Designing an antibody Fv against a bacterial DUF433 protein

An aspartate on an acidic helix, surrounded by side chains from the antibody's CDR-H2 loop, marks the site on our target, a bacterial DUF433 domain-containing protein.

Target sequence: MKREQVINRDPEILGGTPVFDGTRVPVQTLIDYLKAGESVDDFLDGFPSVSREQAEAFLQLALNSALAEGDARTA

Starting antibody: VH: QVQLKQSGPGLVQPSQSLSITCTVSGFSLSEARVHWVRQSPGKGLEWLGVIMRSGRIKYNTPFTSRLSINKDNSKSQVFFKMNSLQSNDTAIYYCARDVPDDGDEDAYWGQGTLVTVSA VL: DILLTQSPVILSVSPGERVSFSCRASQSVSDYLHWYQQRTNGSPRLLIKYASILADGIPSRFSGSGSGTDFTLSINSVESEDIADYYCQQNMFGRLTFGAGTKLELK

Predicted complex (target, then binder):
Amino acid sequence: MKREQVINRDPEILGGTPVFDGTRVPVQTLIDYLKAGESVDDFLDGFPSVSREQAEAFLQLALNSALAEGDARTA
Amino acid sequence: QVQLKQSGPGLVQPSQSLSITCTVSGFSLSEARVHWVRQSPGKGLEWLGVIMRSGRIKYNTPFTSRLSINKDNSKSQVFFKMNSLQSNDTAIYYCARDVPDDGDEDAYWGQGTLVTVSA
Amino acid sequence: DILLTQSPVILSVSPGERVSFSCRASQSVSDYLHWYQQRTNGSPRLLIKYASILADGIPSRFSGSGSGTDFTLSINSVESEDIADYYCQQNMFGRLTFGAGTKLELK
Repeated sequence: MKREQVINRDPEILGGTPVFDGTRVPVQTLIDYLKAGESVDDFLDGFPSVSREQAEAFLQLALNSALAEGDARTA
Repeated sequence: QVQLKQSGPGLVQPSQSLSITCTVSGFSLSEARVHWVRQSPGKGLEWLGVIMRSGRIKYNTPFTSRLSINKDNSKSQVFFKMNSLQSNDTAIYYCARDVPDDGDEDAYWGQGTLVTVSA
Repeated sequence: DILLTQSPVILSVSPGERVSFSCRASQSVSDYLHWYQQRTNGSPRLLIKYASILADGIPSRFSGSGSGTDFTLSINSVESEDIADYYCQQNMFGRLTFGAGTKLELK
């Protein structure tokens, strides 16, 4: 799943806050759930407009981005 | 129009169980979660737990060992059972649909069930 | 748990006065803060959702503001039917906590 199919930034949606594509749900919300000790299942129950595939793809993108940034720093 | 209507007993003996049925109309239990909250003069409004649209359940920690919440989506009913009641469990018990996390719908509360635990 | 602290405990006002209710959260709840009115012998009634949005059927004299940890409910001209208890409630992560309430009474 490509980044554009997972994350959307639209000035008319929450002032351009990154959201899950096709929704008004900030991607930060999933991170906040996990930091609070809640599960992905609990997040999906609260935000039914977000698919499991989108939530899981976002977590993978976040890991990939963190790994790529770390590599760039050691260069 | 959204309604939550409660049934159940008003007087309960110590150490007995409380059962309340919340019958909902105007929305589907597959689309919204339902909370249980009680209200007493000593502790005010106190969240007891929630049953999610999926059927997953979260309890407030002090009640985990004695509270059971279930539902039947086809009957539009949520079932609340609490065991081992004592006098400090005397309160008005509510079922409620909260403001959803995703969407723009309003919250709605049942009429309340006054539960008195005799001495 | 996220604690909500309401102040003051009691507000005594005359009809027509502006009044404000305070709610402070022990940690950020973003805009997941809602306000309820409860009249004697009644169930809680939603007034304001998401800190600032009027619930359906609520008079425009009610308003809400704030985000994060500091929230305010206001009535710009108190009417006699506004005599009630007022509660803030948060539902971040699908778990609820409530303030202890503020009682609004007439002088």

Antibody residues are labelled HC (heavy chain) or LC (light chain), while unlabelled ones, like that aspartate, Asp45, belong to the target. Numbering is sequential along each chain. Every structure and outcome here is computed, and none is confirmed by experiment. Each trial edits the current lead, initially the starting antibody.

HC Lys58 forms a salt bridge with Glu38 and touches Asp42, while HC Asp101 hydrogen-bonds to Tyr33 and meets Phe47. Claim: HC Lys58→Tyr + HC Asp101→Glu makes a better predicted binder than the current lead. Agree or disagree?

Result: Disagree; it is predicted to bind far worse. No reliable pose emerges, so contacts cannot explain the loss or assign it to either edit.

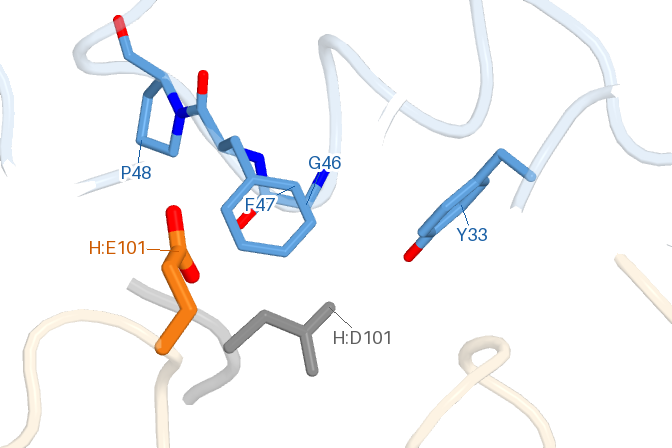
HC Asp101→Glu laid onto the earlier pose near Tyr33, Phe47 and Pro48, with the old side chain gray, the new one orange and target residues blue. These views use one predicted model apiece and draw its polar contacts as dashes; the text follows the consensus of the predictions, so the two can differ.

LC Phe93, in CDR-L3, rests against Asp32, Tyr33, Ala36 and Glu38. Can LC Phe93→Leu be regarded as beneficial for engaging the target?

Result: No, it is predicted to be detrimental. The pose shifts, and leucine reaches only Tyr33, through packing and a backbone hydrogen bond. The broader ring probably covers this helix better.

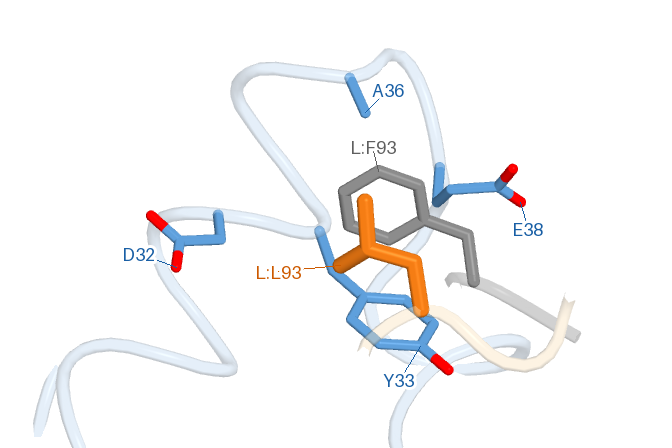
LC Phe93→Leu beside Asp32, Tyr33, Ala36 and Glu38.

LC Arg95 only grazes Glu38. What is your best estimate: does LC Arg95→Asn strengthen, weaken or preserve binding?

Result: Weakens, by this prediction. Asparagine finds no lasting contact, the pose moves, and LC Phe93 loses Ala36. Arginine's positive charge may help near this acidic surface even without close contact.

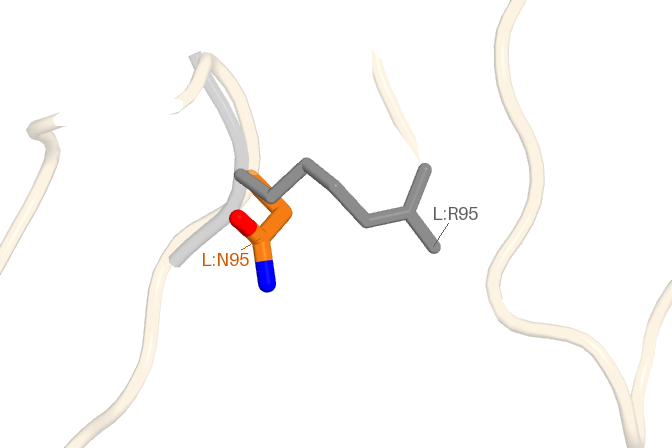
LC Arg95→Asn, with the old binder laid onto the new pose and no target residue near enough to draw.

HC Arg56, in CDR-H2, forms salt bridges with Asp41, Asp42 and Asp45. Is HC Arg56→Leu harmful or helpful to the complex?

Result: Harmful, as modelled. Leucine merely brushes Asp42. The likely cost is the loss of a positive partner for the clustered aspartates.

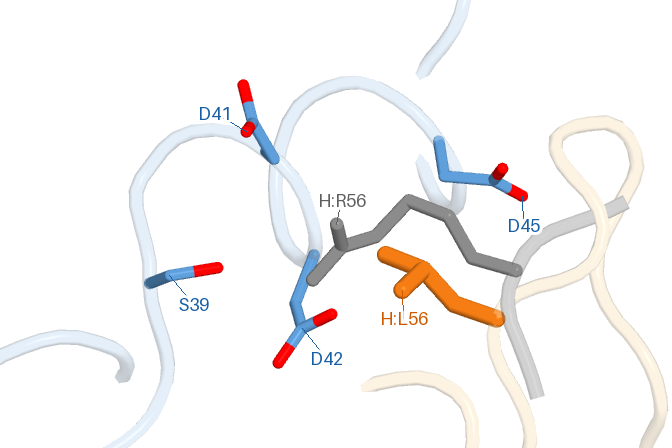
HC Arg56→Leu beside Asp41, Asp42 and Asp45.

LC Phe93 still spans Asp32, Tyr33, Ala36 and Glu38. Following LC Phe93→Val, how does binding compare with the current lead's?

Result: It is predicted to be far worse. Like leucine, valine retains only Tyr33. Its shorter side chain presumably fills even less of the ring's space.

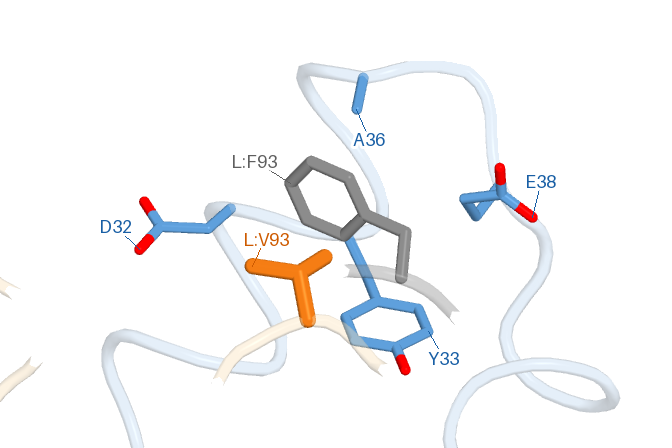
LC Phe93→Val beside Asp32, Tyr33, Ala36 and Glu38.

HC Arg33, in CDR-H1, just reaches Gly46. Would the HC Arg33→Gln variant bind better or worse than the current lead?

Result: Worse, the prediction says. Glutamine skims Asp45 and Gly46, and CDR-H3 contacts rearrange, with HC Asp102 leaving Phe47 and Ser49. Direct contacts explain little, though losing positive charge near Asp45 may matter.

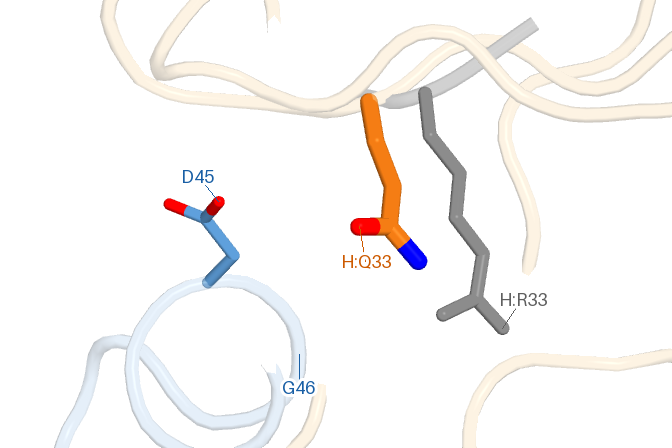
HC Arg33→Gln beside Asp45 and Gly46.

LC Ser30, in CDR-L1, has no stable target contact, and LC Gly94 grazes Tyr33. Claim: LC Ser30→His + LC Gly94→Lys makes a better predicted binder than the current lead. Agree or disagree?

Result: Agree; it is predicted to bind better, and both edits enter the current lead. In a shifted pose, histidine lies against Pro26 and Gln28 and hydrogen-bonds to Asp32, while lysine lies along Gly46 and Phe47. HC Arg33 also gains a hydrogen bond to the Gly46 backbone. The larger side chains plausibly fill unused space, but neither can be credited alone.

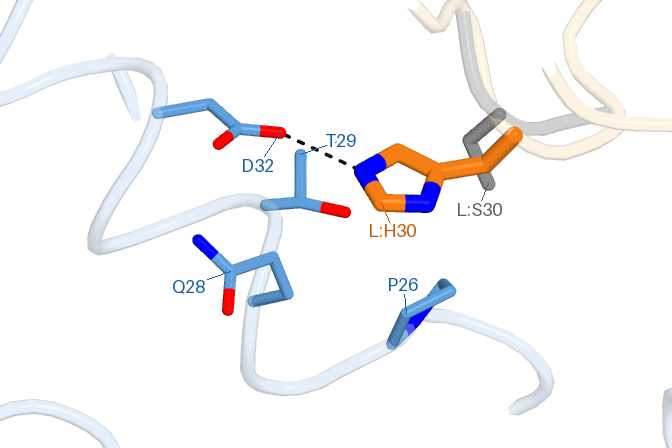
LC Ser30→His near Pro26, Gln28 and Asp32, with the old binder laid onto the new pose.

HC Met52 leans on Asp45, and LC Phe93 now touches Tyr33, Ala36 and Glu38. Can HC Met52→Leu + LC Phe93→Tyr be regarded as beneficial?

Result: No, the pair is predicted to be highly detrimental. Leucine keeps Asp45, but tyrosine holds only Tyr33. Its hydroxyl may fit poorly near Ala36 and Glu38, although the HC edit could also contribute.

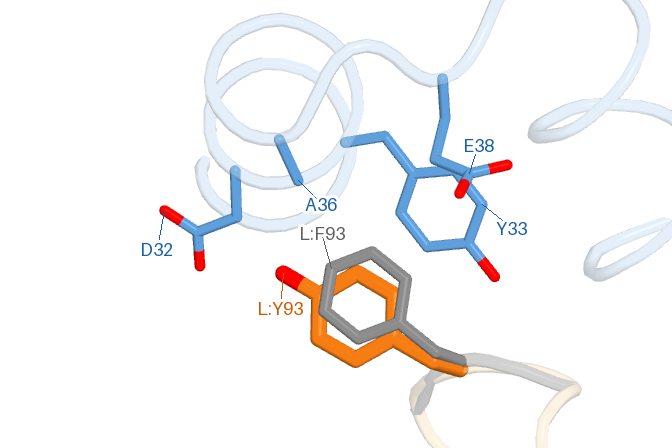
LC Phe93→Tyr beside Asp32, Tyr33, Ala36 and Glu38.

LC Asp31 touches Leu14 and forms a salt bridge with Arg24, while LC Lys94 covers Gly46 and Phe47. Do you estimate that LC Asp31→Asn + LC Lys94→Ser strengthens, weakens or preserves binding?

Result: Weakens greatly, by this computed estimate. Neutral asparagine keeps Leu14 but loses the salt bridge, serine only brushes Tyr33, and HC Arg33 loses its bond to Gly46. Lost charge pairing and lost reach are both plausible causes.

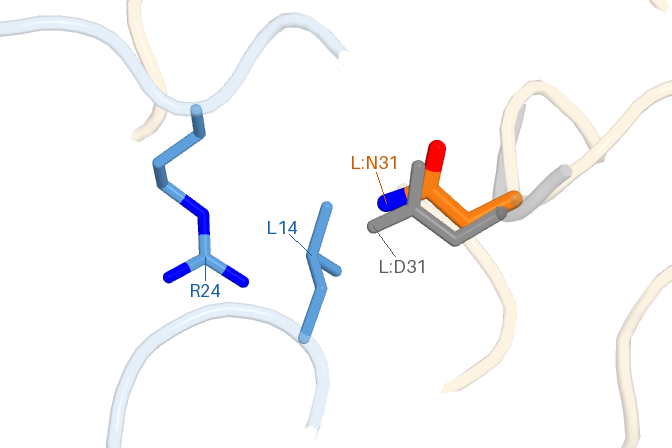
LC Asp31→Asn beside Leu14 and Arg24.

HC Arg53 hydrogen-bonds to the backbone of Leu44 and Asp45, pairs with Asp45's charge and touches Pro48. HC Asp101 now meets Phe47 and Pro48 and hydrogen-bonds to Ser49. Is HC Arg53→Gly + HC Asp101→Glu harmful or helpful?

Result: Neither; the prediction is roughly neutral, and the current lead stays. Glycine gives up arginine's contacts, while glutamate keeps Phe47 and Ser49 and reaches Val25. A gain may offset a loss, or neither edit may matter much.

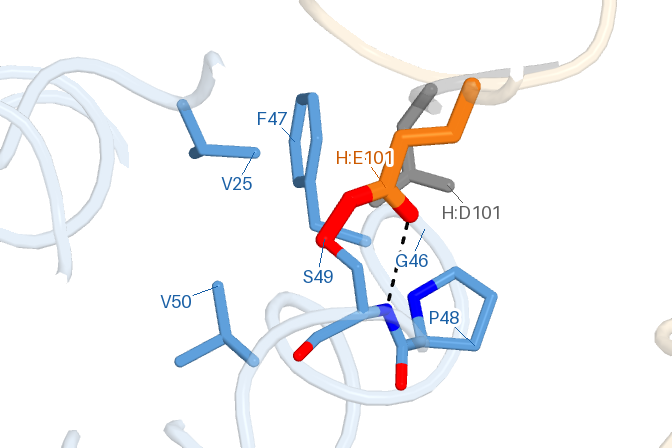
HC Asp101→Glu beside Val25, Phe47, Pro48 and Ser49.

HC Lys58 now forms salt bridges with Glu38 and Asp42. Following HC Lys58→Val, how does the binder compare with the current lead?

Result: It is expected to bind worse. Valine makes no lasting contact, probably because it lacks both reach and charge. Removing this lysine may also have contributed to the first trial's loss.

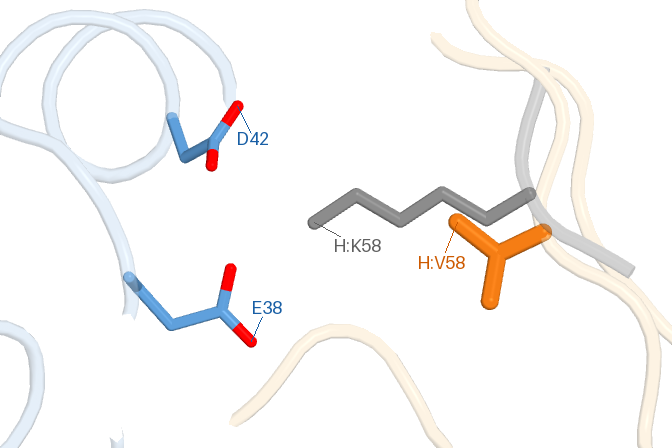
HC Lys58→Val beside Glu38 and Asp42.

LC Phe93 sits against Tyr33, Ala36 and Glu38, and LC Lys94 against Gly46 and Phe47. Would LC Phe93→Glu + LC Lys94→Glu bind better or worse than the current lead?

Result: Worse, as computed. LC Glu93 hardly reaches Tyr33, while LC Glu94 touches and hydrogen-bonds to it. HC Lys58 loses its bridge to Asp42, and LC His30 its bond to Asp32. Trading packing for negative charge probably suits this acidic region poorly.

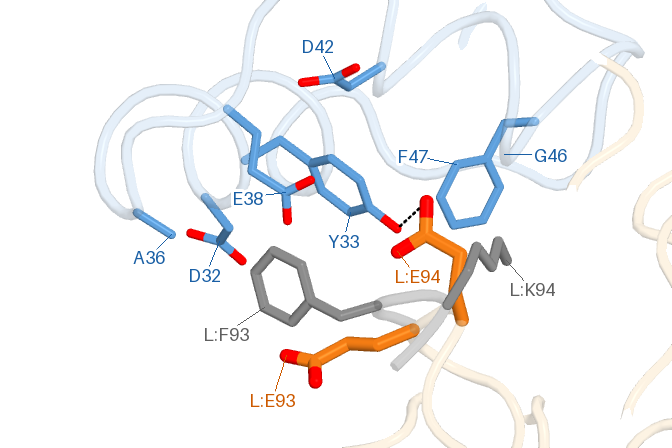
LC Phe93→Glu + LC Lys94→Glu near Tyr33, Ala36, Glu38, Gly46 and Phe47.

LC His30 touches Pro26 and Gln28 and hydrogen-bonds to Asp32. Claim: LC His30→Tyr makes a better predicted binder than the current lead. Agree or disagree?

Result: Disagree; predicted binding is about equal, so histidine stays. Tyrosine keeps the packing without the hydrogen bond, suggesting that either ring serves and the bond is dispensable.

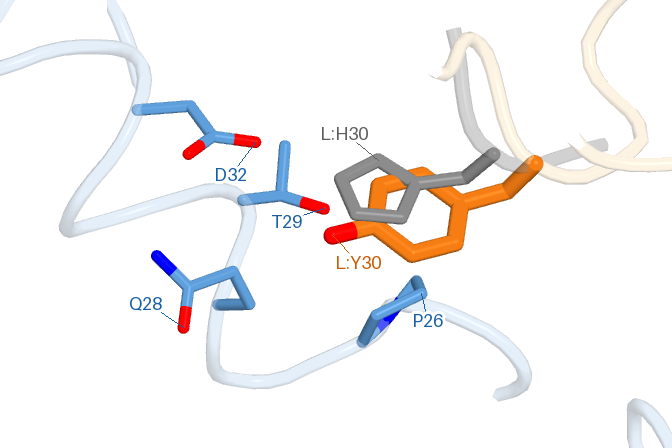
LC His30→Tyr beside Pro26, Gln28 and Asp32.

LC Met92 hydrogen-bonds to Tyr33 through its own backbone. Can LC Met92→Tyr be regarded as beneficial for engaging the target?

Result: Yes, it is predicted to be beneficial, and it joins the current lead. Tyrosine keeps the backbone bond and adds packing and hydrogen bonds with Thr29 and Asp32. A ring with a polar tip appears to suit this helix face, outweighing LC His30's lost contacts with Gln28 and Asp32.

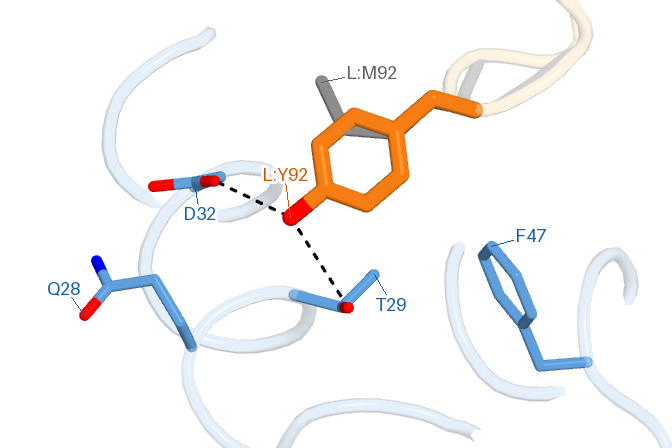
LC Met92→Tyr beside Gln28, Thr29, Asp32 and Phe47.

LC Tyr32, in CDR-L1, rests on Phe47. What is your best estimate: does LC Tyr32→Phe strengthen, weaken or preserve binding?

Result: Strengthens, by this prediction, and the edit is carried forward. Phenylalanine keeps Phe47 and adds Pro26. Dropping the hydroxyl probably lets the ring settle against these nonpolar residues.

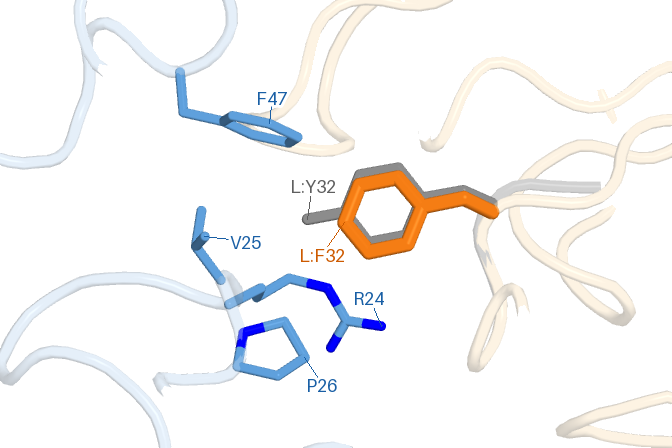
LC Tyr32→Phe beside Arg24, Val25, Pro26 and Phe47.

LC Tyr92 presses against Thr29 and Asp32 and hydrogen-bonds to both, while its backbone bonds to Tyr33. Is LC Tyr92→Asn harmful or helpful to the complex?

Result: Very harmful, as modelled. Asparagine only skims Thr29, Tyr33 and Phe47, and LC Phe93 loses Ala36. Polarity apparently cannot replace the ring's reach and surface.

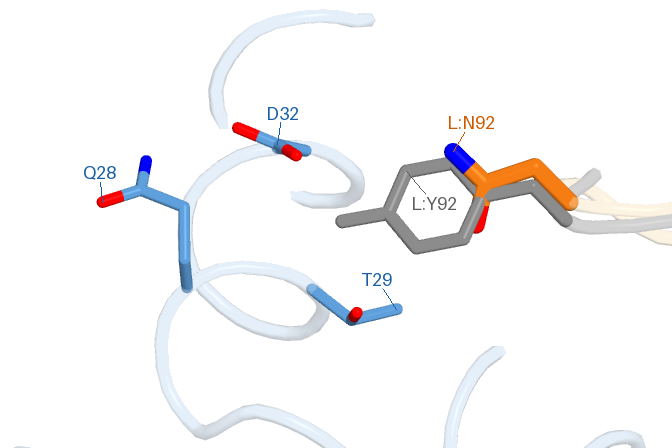
LC Tyr92→Asn beside Gln28, Thr29 and Asp32.

The best design overall carries LC Ser30→His + LC Tyr32→Phe + LC Met92→Tyr + LC Gly94→Lys. It is predicted to bind far better than the starting antibody, with a confidently modelled interface.

Final sequence: VH: QVQLKQSGPGLVQPSQSLSITCTVSGFSLSEARVHWVRQSPGKGLEWLGVIMRSGRIKYNTPFTSRLSINKDNSKSQVFFKMNSLQSNDTAIYYCARDVPDDGDEDAYWGQGTLVTVSA VL: DILLTQSPVILSVSPGERVSFSCRASQSVHDFLHWYQQRTNGSPRLLIKYASILADGIPSRFSGSGSGTDFTLSINSVESEDIADYYCQQNYFKRLTFGAGTKLELK

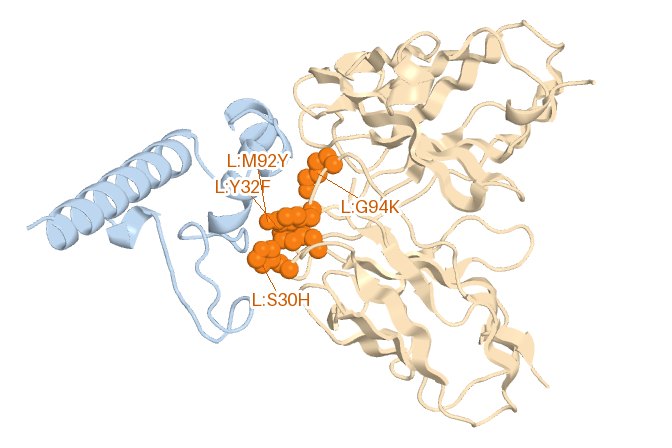
The whole final complex, with the target pale blue, the binder pale orange and side chains that differ from the start as orange spheres.

The predictions favor long, positive side chains facing the target's acidic patch of Glu38, Asp41, Asp42 and Asp45. HC Arg56 and HC Lys58 supply salt bridges, and HC Arg33 and LC Arg95 also seem worth keeping. Opposite the basic Arg24, they favor retaining acidic LC Asp31, although that evidence comes from a paired edit.

They also favor aromatic packing from the light chain: phenylalanine at LC 93 against Tyr33 and Ala36, phenylalanine at LC 32 against Pro26 and Phe47, and tyrosine at LC 92, where Thr29 and Asp32 offer hydrogen bonds. A ring at LC 30 together with lysine at LC 94 extends the modelled interface. The predictions argue against shrinking the CDR-L3 rings, placing a hydroxyl against the nonpolar patch, and removing positive charge or adding negative charge beside the acidic one.